# Editing a nanobody against an archaeal MoaD/ThiS family protein

A loop tryptophan is the most distinctive residue of this site on a MoaD/ThiS family protein from a Thermoproteota archaeon. The site also includes hydrophobic strand residues and a glycine-rich tail. All structures and outcomes here are computed and await experimental testing.

Target: MKVRFKLFSIFREEAGASEVVVQIPEGSTILDAVKELARVKPRLKKRLLNGDGTLKRGFHLMRDQRWPKPDEKVRDGDLIVIFPPVGGG

Starting nanobody: QVQLQESGGGLVQAGGSLRLSCAVSGSSLRIVFMGWYRQAPGKQREFVASIILGVFIVYRDSVKGRFTISRDNAKNTVYLQMNSLKPEDTAVYYCNAGIPRGSDIYLFDRYWGQGTQVTVSS

A model of the two together, with the target as the first chain:
């Protein structure tokens, strides 16, 4: 199934693209999709993932205008938005 | 009470333009996102555009270059300028907003407007 990532700021810059599509197996989670993004765009790995394969803190990940948990299942054609924190918070 | 009020829908010929507005009232809290979804008869509601944290703008691919989302911070109002309209843009357009319960943007409620009909004739 396909998952689209829309990337802003440093994530866009390090990926070399504002949008990246990844292919992952049915039944995959948000975390699985992020791992695949890091595999196809290796410069993102240290920004997105800890050494133990969990999501790093210090960025926001949004799907369907919600903050999904890493273990939530993705759907075919999902759009996942990745952006840094902005001031005030 | 938080309320979202859409306006600006109507009937327009293909190639025409409409501007939708959505005003949020009943809250002084920072808005996590404002945006638009649409639903045609017999179809699932689909994402159109949003502004996240006032700065990160996202569009559905099929509307990029034709639709522009913008925001008036002073009035808690979001706009959707729809140009080069096509019959497939015909739908009820819903405004939505995420409004935090406090200072933590991870704890927000989602609010929806009543919808405004957009009909594009060929």
């Amino acid at each position: 199934m396909k998952v689209r990532f829309k990337l802003f700021s440093i994530f866009r810059e390090e990926a070399g693209a504002s949008e990246v599509v990844v292919q992952i197996p049915e039944g995959s989670t948000i975390l699985d999709a992020v791992k695949e993004l890091a595999r196809v765009k290796p410069r993102l790995k240290k920004r997105l993932l800890n050494g133990d394969g969990t999501l790093k803190r210090g960025f926001h990940l949004m799907r369907d205008q919600r903050w999904p948990k890493p273990d939530e299942k993705v759907r075919d054609g999902d759009l996942i938005v990745i952006f840094p924190p902005v001031g005030g918070g | 009470q938080v309320q979202l009020q859409e306006s600006g829908g109507g009937l327009v010929q293909a190639g025409g333009s409409l501007r939708l507005s959505c005003a949020v009232s009943g809250s002084s809290l920072r808005i996590v996102f404002m945006g638009w979804y649409r639903q045609a008869p017999g179809k699932q509601r689909e994402f159109v555009a949003s502004i996240i944290l006032g700065v990160f703008i996202v569009y559905r691919d099929s509307v990029k270059g034709r639709f522009t989302i913008s925001r008036d911070n002073a009035k808690n109002t979001v706009y959707l300028q729809m140009n080069s309209l096509k019959p497939e843009d015909t739908a009820v357009y819903y405004c939505n907003a995420g409004i935090p319960r406090g200072s933590d943007i991870y704890l927000f409620d989602r609010y929806w407007g009543q919808g405004t009909q957009v009909t594009v004739s060929s």

Residues are numbered sequentially, not by an antibody scheme. Initially, the binder's CDR3 surrounds target Trp67, reaching His60 and Arg66. CDR2 covers target Phe8, Met62, Val81, Phe83, Pro84 and Val86, while CDR1 meets target Gln65. All edits are to the binder.

## G35F, F108M and R110Y

This variant underperforms the start in silico. Binder Gly35 in CDR1 has no steady contact, whereas Phe108 and Arg110 in CDR3 lie against target Trp67 and Arg66, respectively. The edited binder cannot be placed reliably, and no single edit can be blamed.

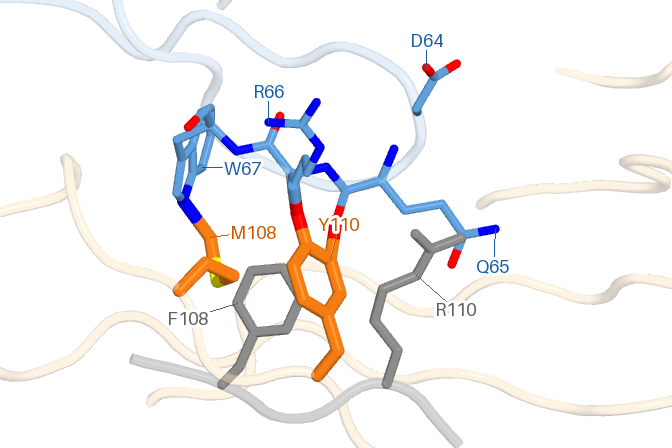
R110Y and F108M near target Gln65, Arg66 and Trp67, with old side chains gray, new ones orange and target residues blue. Dashes in these pictures mark polar contacts in a single prediction; the description keeps to bonds found in a majority of the models.

## I52T, I57M and Y106H

These edits are strongly disfavored by the calculation. In CDR2, Ile52 originally meets target Met62 and Phe83, and Ile57 grazes target Lys6 and Phe8. In CDR3, Tyr106 hydrogen-bonds to target His60. Smaller, polar replacements at 52 and 106 may sacrifice packing, but no dependable model confirms this.

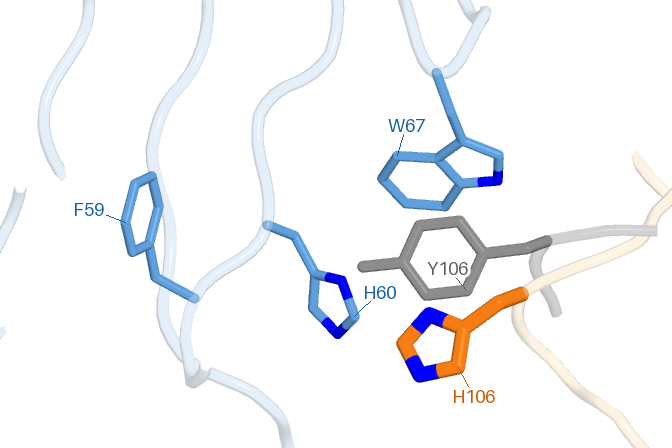
Y106H, overlaid on the earlier pose, beside target Phe59, His60 and Trp67.

## F33I

F33I is predicted to stabilize the complex and becomes the current lead. In CDR1, phenylalanine contacts target Gln65, while isoleucine also reaches Met62. Binder Phe47, Ser50 and Arg110 replace Tyr37 and Asn96 as partners of Gln65, suggesting that the smaller, branched side chain lets this region settle differently.

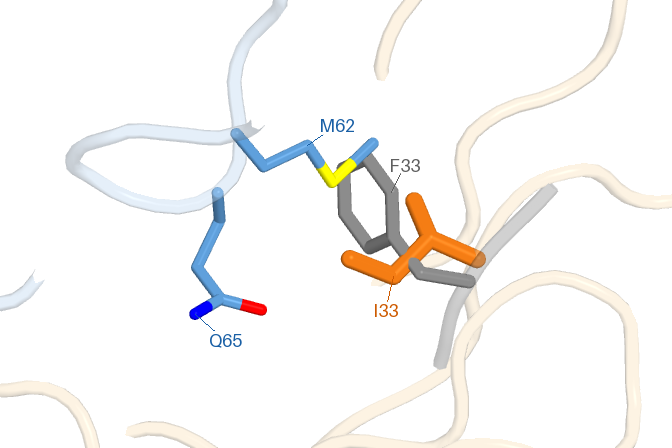
F33I beside target Met62 and Gln65.

## L53R, I57V and S103A

This combination outperforms the current lead in silico and is carried forward. At CDR2 position 53, arginine keeps leucine's contact with target Val86 but leaves Phe83. Binder residue 57 remains marginal, and 103 has no steady partner. Elsewhere, binder Val32 gains target Trp67, Ile105 loses its backbone hydrogen bond there, and Tyr106 shifts from target His60 to Pro68 and Lys69. This variant cannot apportion the credit.

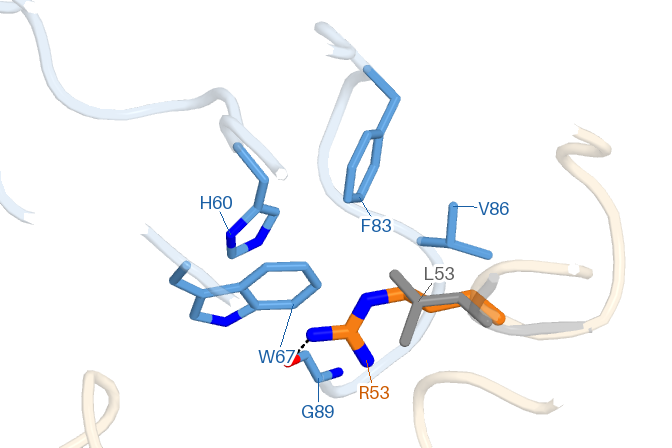
L53R with target His60, Trp67, Phe83, Val86 and Gly89.

## F108Y

The F108Y variant is expected to be a much weaker binder than the current lead. Binder Phe108 rests against target Arg66 and Trp67. An added hydroxyl may be hard to accommodate in this particular CDR3 arrangement, although the variant's placement is too uncertain to tell.

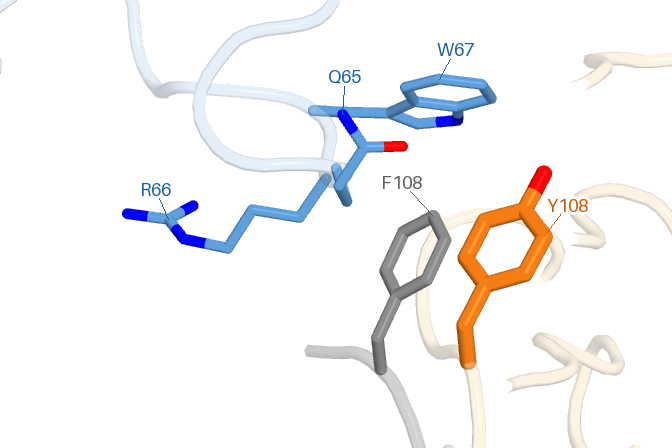
F108Y, overlaid on the earlier pose, near target Gln65, Arg66 and Trp67.

## Y106F, F108M and R110Y

Together these edits are predicted to destabilize the complex substantially. The original CDR3 residues line the target loop from Gln65 to Lys69, with binder Arg110 hydrogen-bonding to the Gln65 backbone. No reliable arrangement emerges afterward, leaving the cause unresolved.

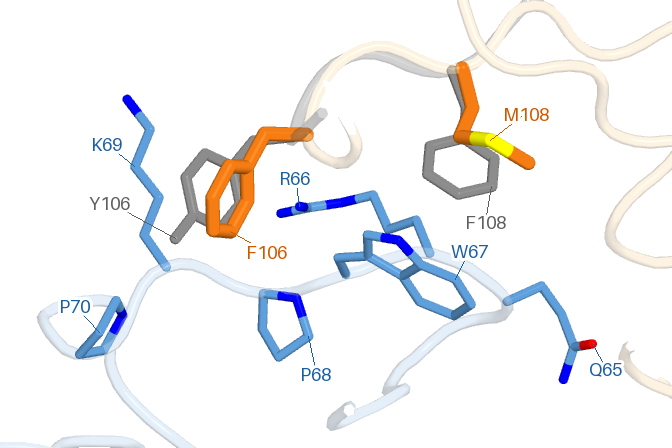
Y106F and F108M, overlaid on the earlier pose, along target Gln65 through Pro70.

## P100A

The calculation strongly favors P100A, which joins the current lead. In CDR3, proline only brushes target Trp67, and alanine has no steady contact. Hydrogen bonds nevertheless return between binder Tyr106 and target His60, and between the binder Ile105 backbone and Trp67. Binder Arg30 also bonds to the backbone of target Gly88. Removing proline's constraint may let the loop seat its other residues better.

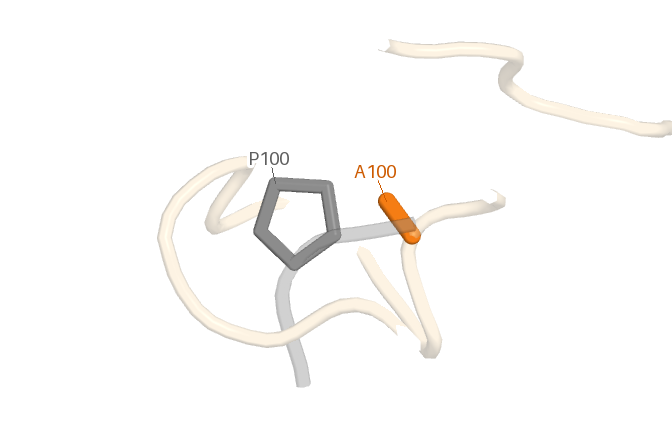
P100A, with the old binder overlaid on the new pose and no target residue close enough to draw.

## R53H

R53H falls far below the current lead in silico. Binder Arg53 now hydrogen-bonds to the backbone of target Gly87 and Gly89, whereas histidine only lies against Phe83 and Val86. It probably lacks the reach to hold the tail. The hydrogen bonds from binder Arg30 and Tyr106 also disappear.

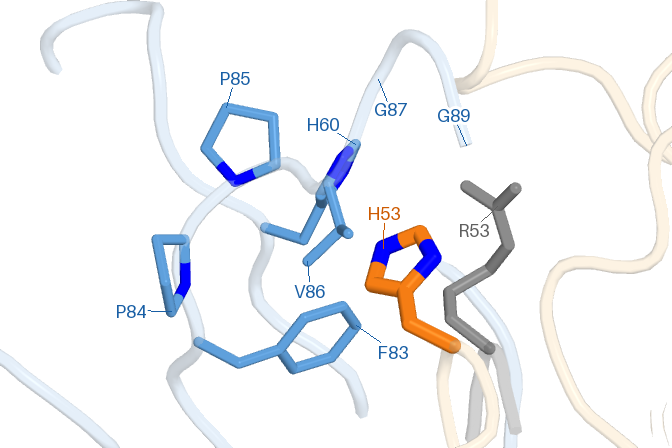
R53H near target Phe83, Val86, Gly87 and Gly89.

## R110K

R110K leaves predicted binding essentially unchanged and is not retained. In CDR3, arginine hydrogen-bonds to the target Gln65 backbone but sits near the similarly charged Arg66. Lysine bonds to Gln65 without that close approach. Binder Tyr37 and Asn96 replace Phe47 and Ser50 around Gln65, and Ile33 loses target Met62, so gains and losses may cancel.

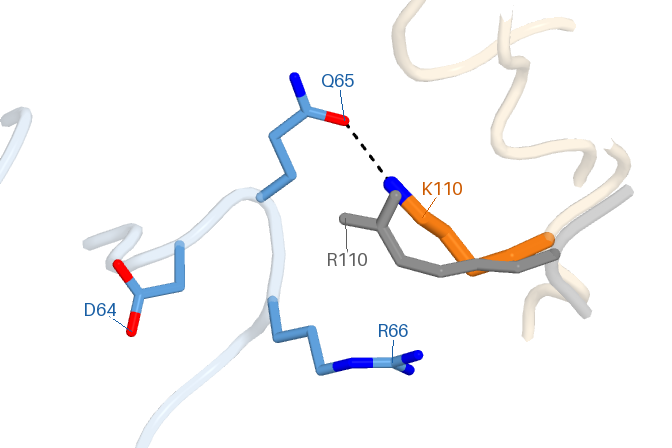
R110K beside target Asp64, Gln65 and Arg66.

## Y106S

With Y106S, the nanobody is expected to be a far weaker binder. The CDR3 tyrosine touches target His60 and Trp67 and hydrogen-bonds to the histidine. Serine keeps only the Trp67 contact, apparently because its hydroxyl sits on too short a side chain to bridge them.

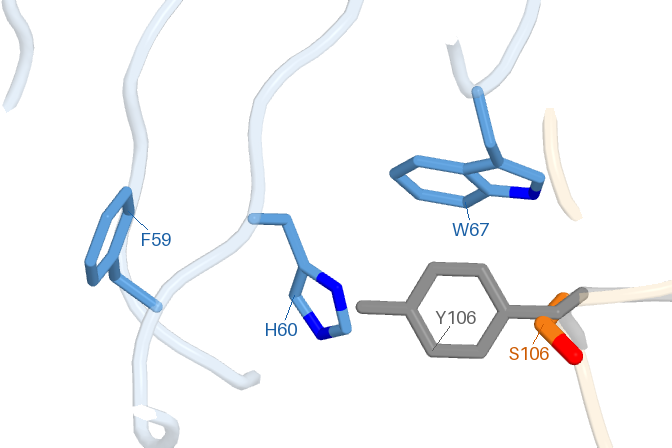
Y106S beside target Phe59, His60 and Trp67.

## F56V

A large destabilization is predicted for F56V. The CDR2 phenylalanine spans target Phe8, Phe83, Pro84 and Val86, but valine reaches only Phe8 and Phe83. Binder Ile33 also loses target Met62. This broad hydrophobic patch seems to need the coverage a ring provides.

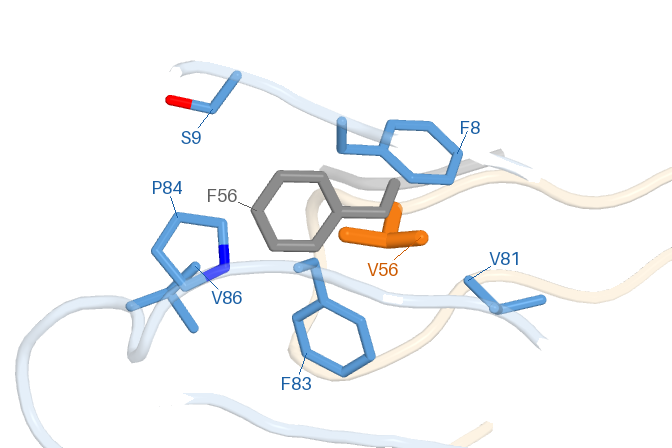
F56V with target Phe8, Val81, Phe83, Pro84 and Val86.

## Y106W

Y106W is heavily disfavored by the calculation. Tryptophan still contacts target His60 and Trp67 but lacks tyrosine's hydrogen bond. Neighboring binder Ile105 loses its hold on Trp67, and Arg30 releases the target tail. The bulkier ring may disturb the loop's fit.

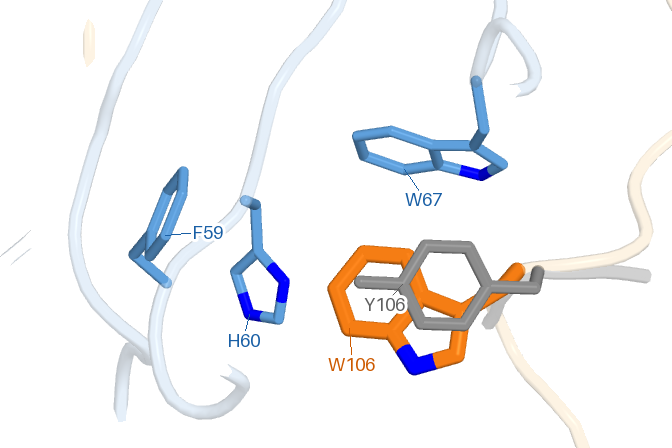
Y106W near target Phe59, His60 and Trp67.

## S50Y, V58E and R110E

This variant greatly underperforms the current lead in silico. Binder Ser50 in CDR2 and Arg110 hydrogen-bond to target Gln65, while Val58 in CDR2 sits on target Phe8 and Val81. Crowding at 50 or a charge buried at 58 could be costly, but the edits are not separated and the new interface is uncertain.

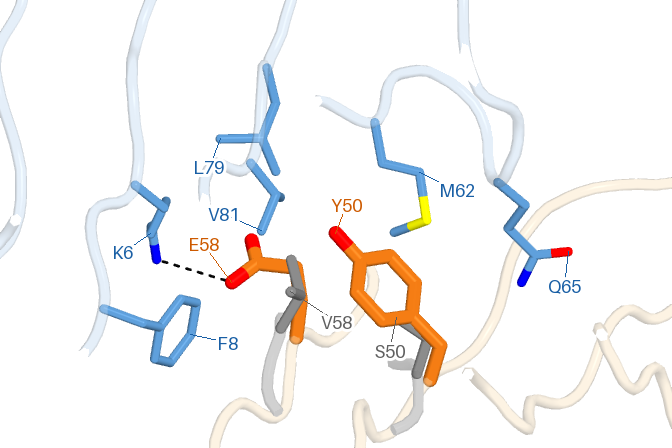
V58E and S50Y near target Phe8, Met62, Gln65 and Val81.

## R53L

The reversion R53L is predicted to destabilize the complex. Leucine touches target Phe83 and Val86 but cannot make arginine's hydrogen bonds to the tail, and binder Arg30 loses target Gly88. As with histidine, contact with Phe83 appears not to compensate. This isolates a benefit of Arg53 in the current lead.

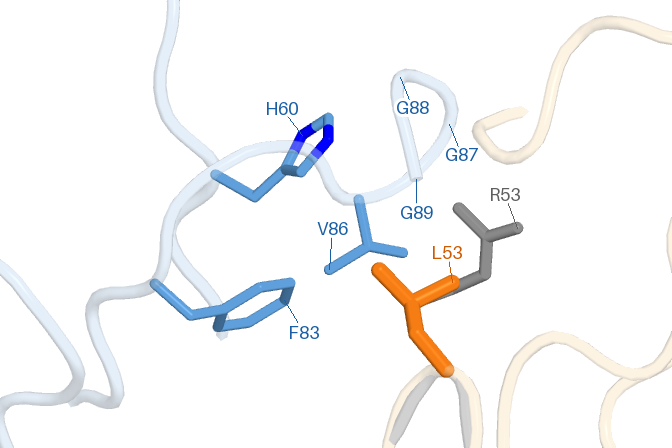
R53L beside target Phe83 and Val86 through Gly89.

## I105Y

The calculation strongly disfavors I105Y. The CDR3 isoleucine nestles against target His60 and Trp67. Tyrosine preserves the backbone hydrogen bond to Trp67, but its side chain meets target Gly89 instead, and binder Arg30 loses Gly88. The ring may be too large for isoleucine's niche.

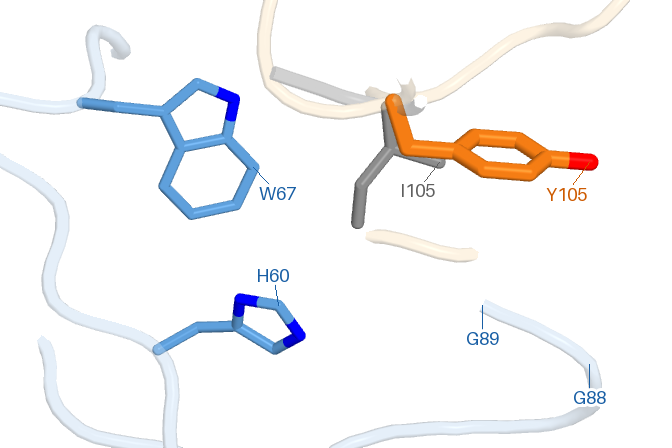
I105Y with target His60, Trp67, Gly88 and Gly89.

## F108Y on the Ala100 background

Here F108Y outperforms the current lead in silico and is kept. Phenylalanine contacts target Met62 and Trp67, and tyrosine only Trp67, so the contacts do not explain the gain. The earlier, strongly disfavored F108Y variant differs only in having Pro100, which suggests that loop shape determines whether the hydroxyl fits.

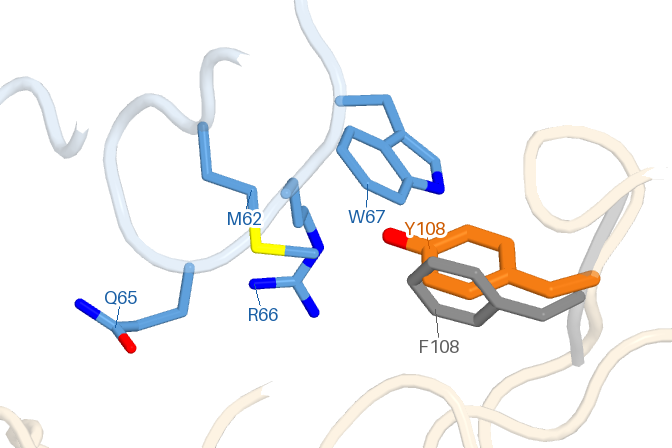
F108Y beside target Met62, Gln65, Arg66 and Trp67.

## Y106W on the Tyr108 background

Y106W is again expected to give a much weaker binder. It removes the tyrosine that bridges target His60 and Trp67, and this time no trustworthy placement results. Binder Tyr108 evidently does not rescue the larger ring.

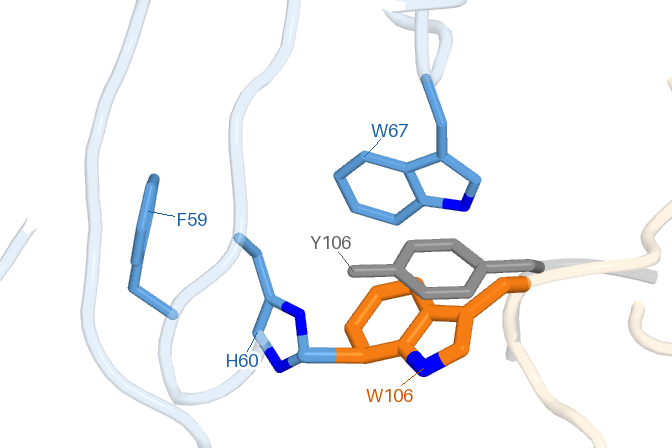
Y106W with target Phe59, His60 and Trp67.

## Y106R

Y106R underperforms the current lead in silico. Arginine retains tyrosine's contact with target Trp67 but loses His60, and binder Ile105 loses its backbone hydrogen bond. Binder Tyr108 takes over from Arg110 in bonding to the target Gln65 backbone. Length and polarity alone seem insufficient at 106.

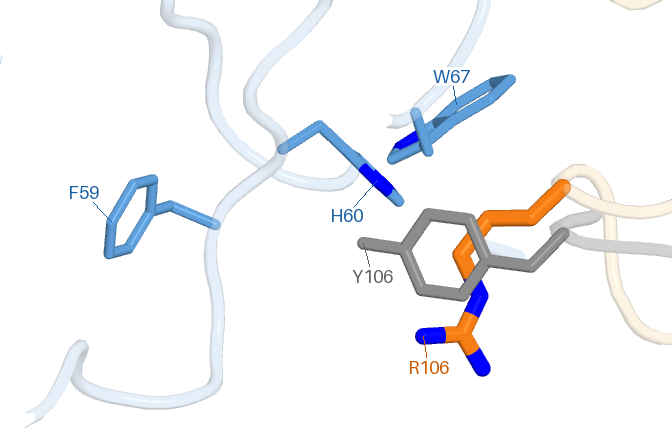
Y106R near target Phe59, His60 and Trp67.

## F33I, L53R, I57V, P100A, S103A and F108Y together

The best design carries these edits. It is expected to be a far stronger binder than the start, and its interface is modelled with confidence.

Final nanobody: QVQLQESGGGLVQAGGSLRLSCAVSGSSLRIVIMGWYRQAPGKQREFVASIIRGVFVVYRDSVKGRFTISRDNAKNTVYLQMNSLKPEDTAVYYCNAGIARGADIYLYDRYWGQGTQVTVSS

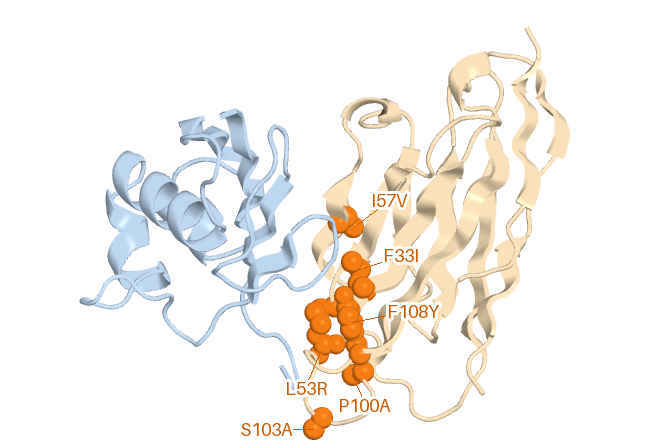
The whole final complex, with the target pale blue, the binder pale orange and side chains that differ from the start as orange spheres.

The predictions favor a CDR3 that fits closely around target His60 and Trp67, using a branched aliphatic residue at 105 and tyrosine's ring and hydroxyl at 106. Alanine is preferred to proline at 100, and tyrosine at 108 is favored only after that change.

In CDR2, they favor a broad aromatic at 56 on the target's hydrophobic patch, flanked by Ile52 and Val58, neither of which is edited alone. Position 53 prefers arginine, a long hydrogen-bond donor that reaches the tail backbone. Near target Gln65, binder position 33 prefers isoleucine to phenylalanine, and 110 accepts arginine or lysine.

The calculations argue against shrinking binder Phe56, enlarging Ile105, trading Arg53's hydrogen bonds for packing, or replacing Tyr106 with serine, tryptophan or arginine.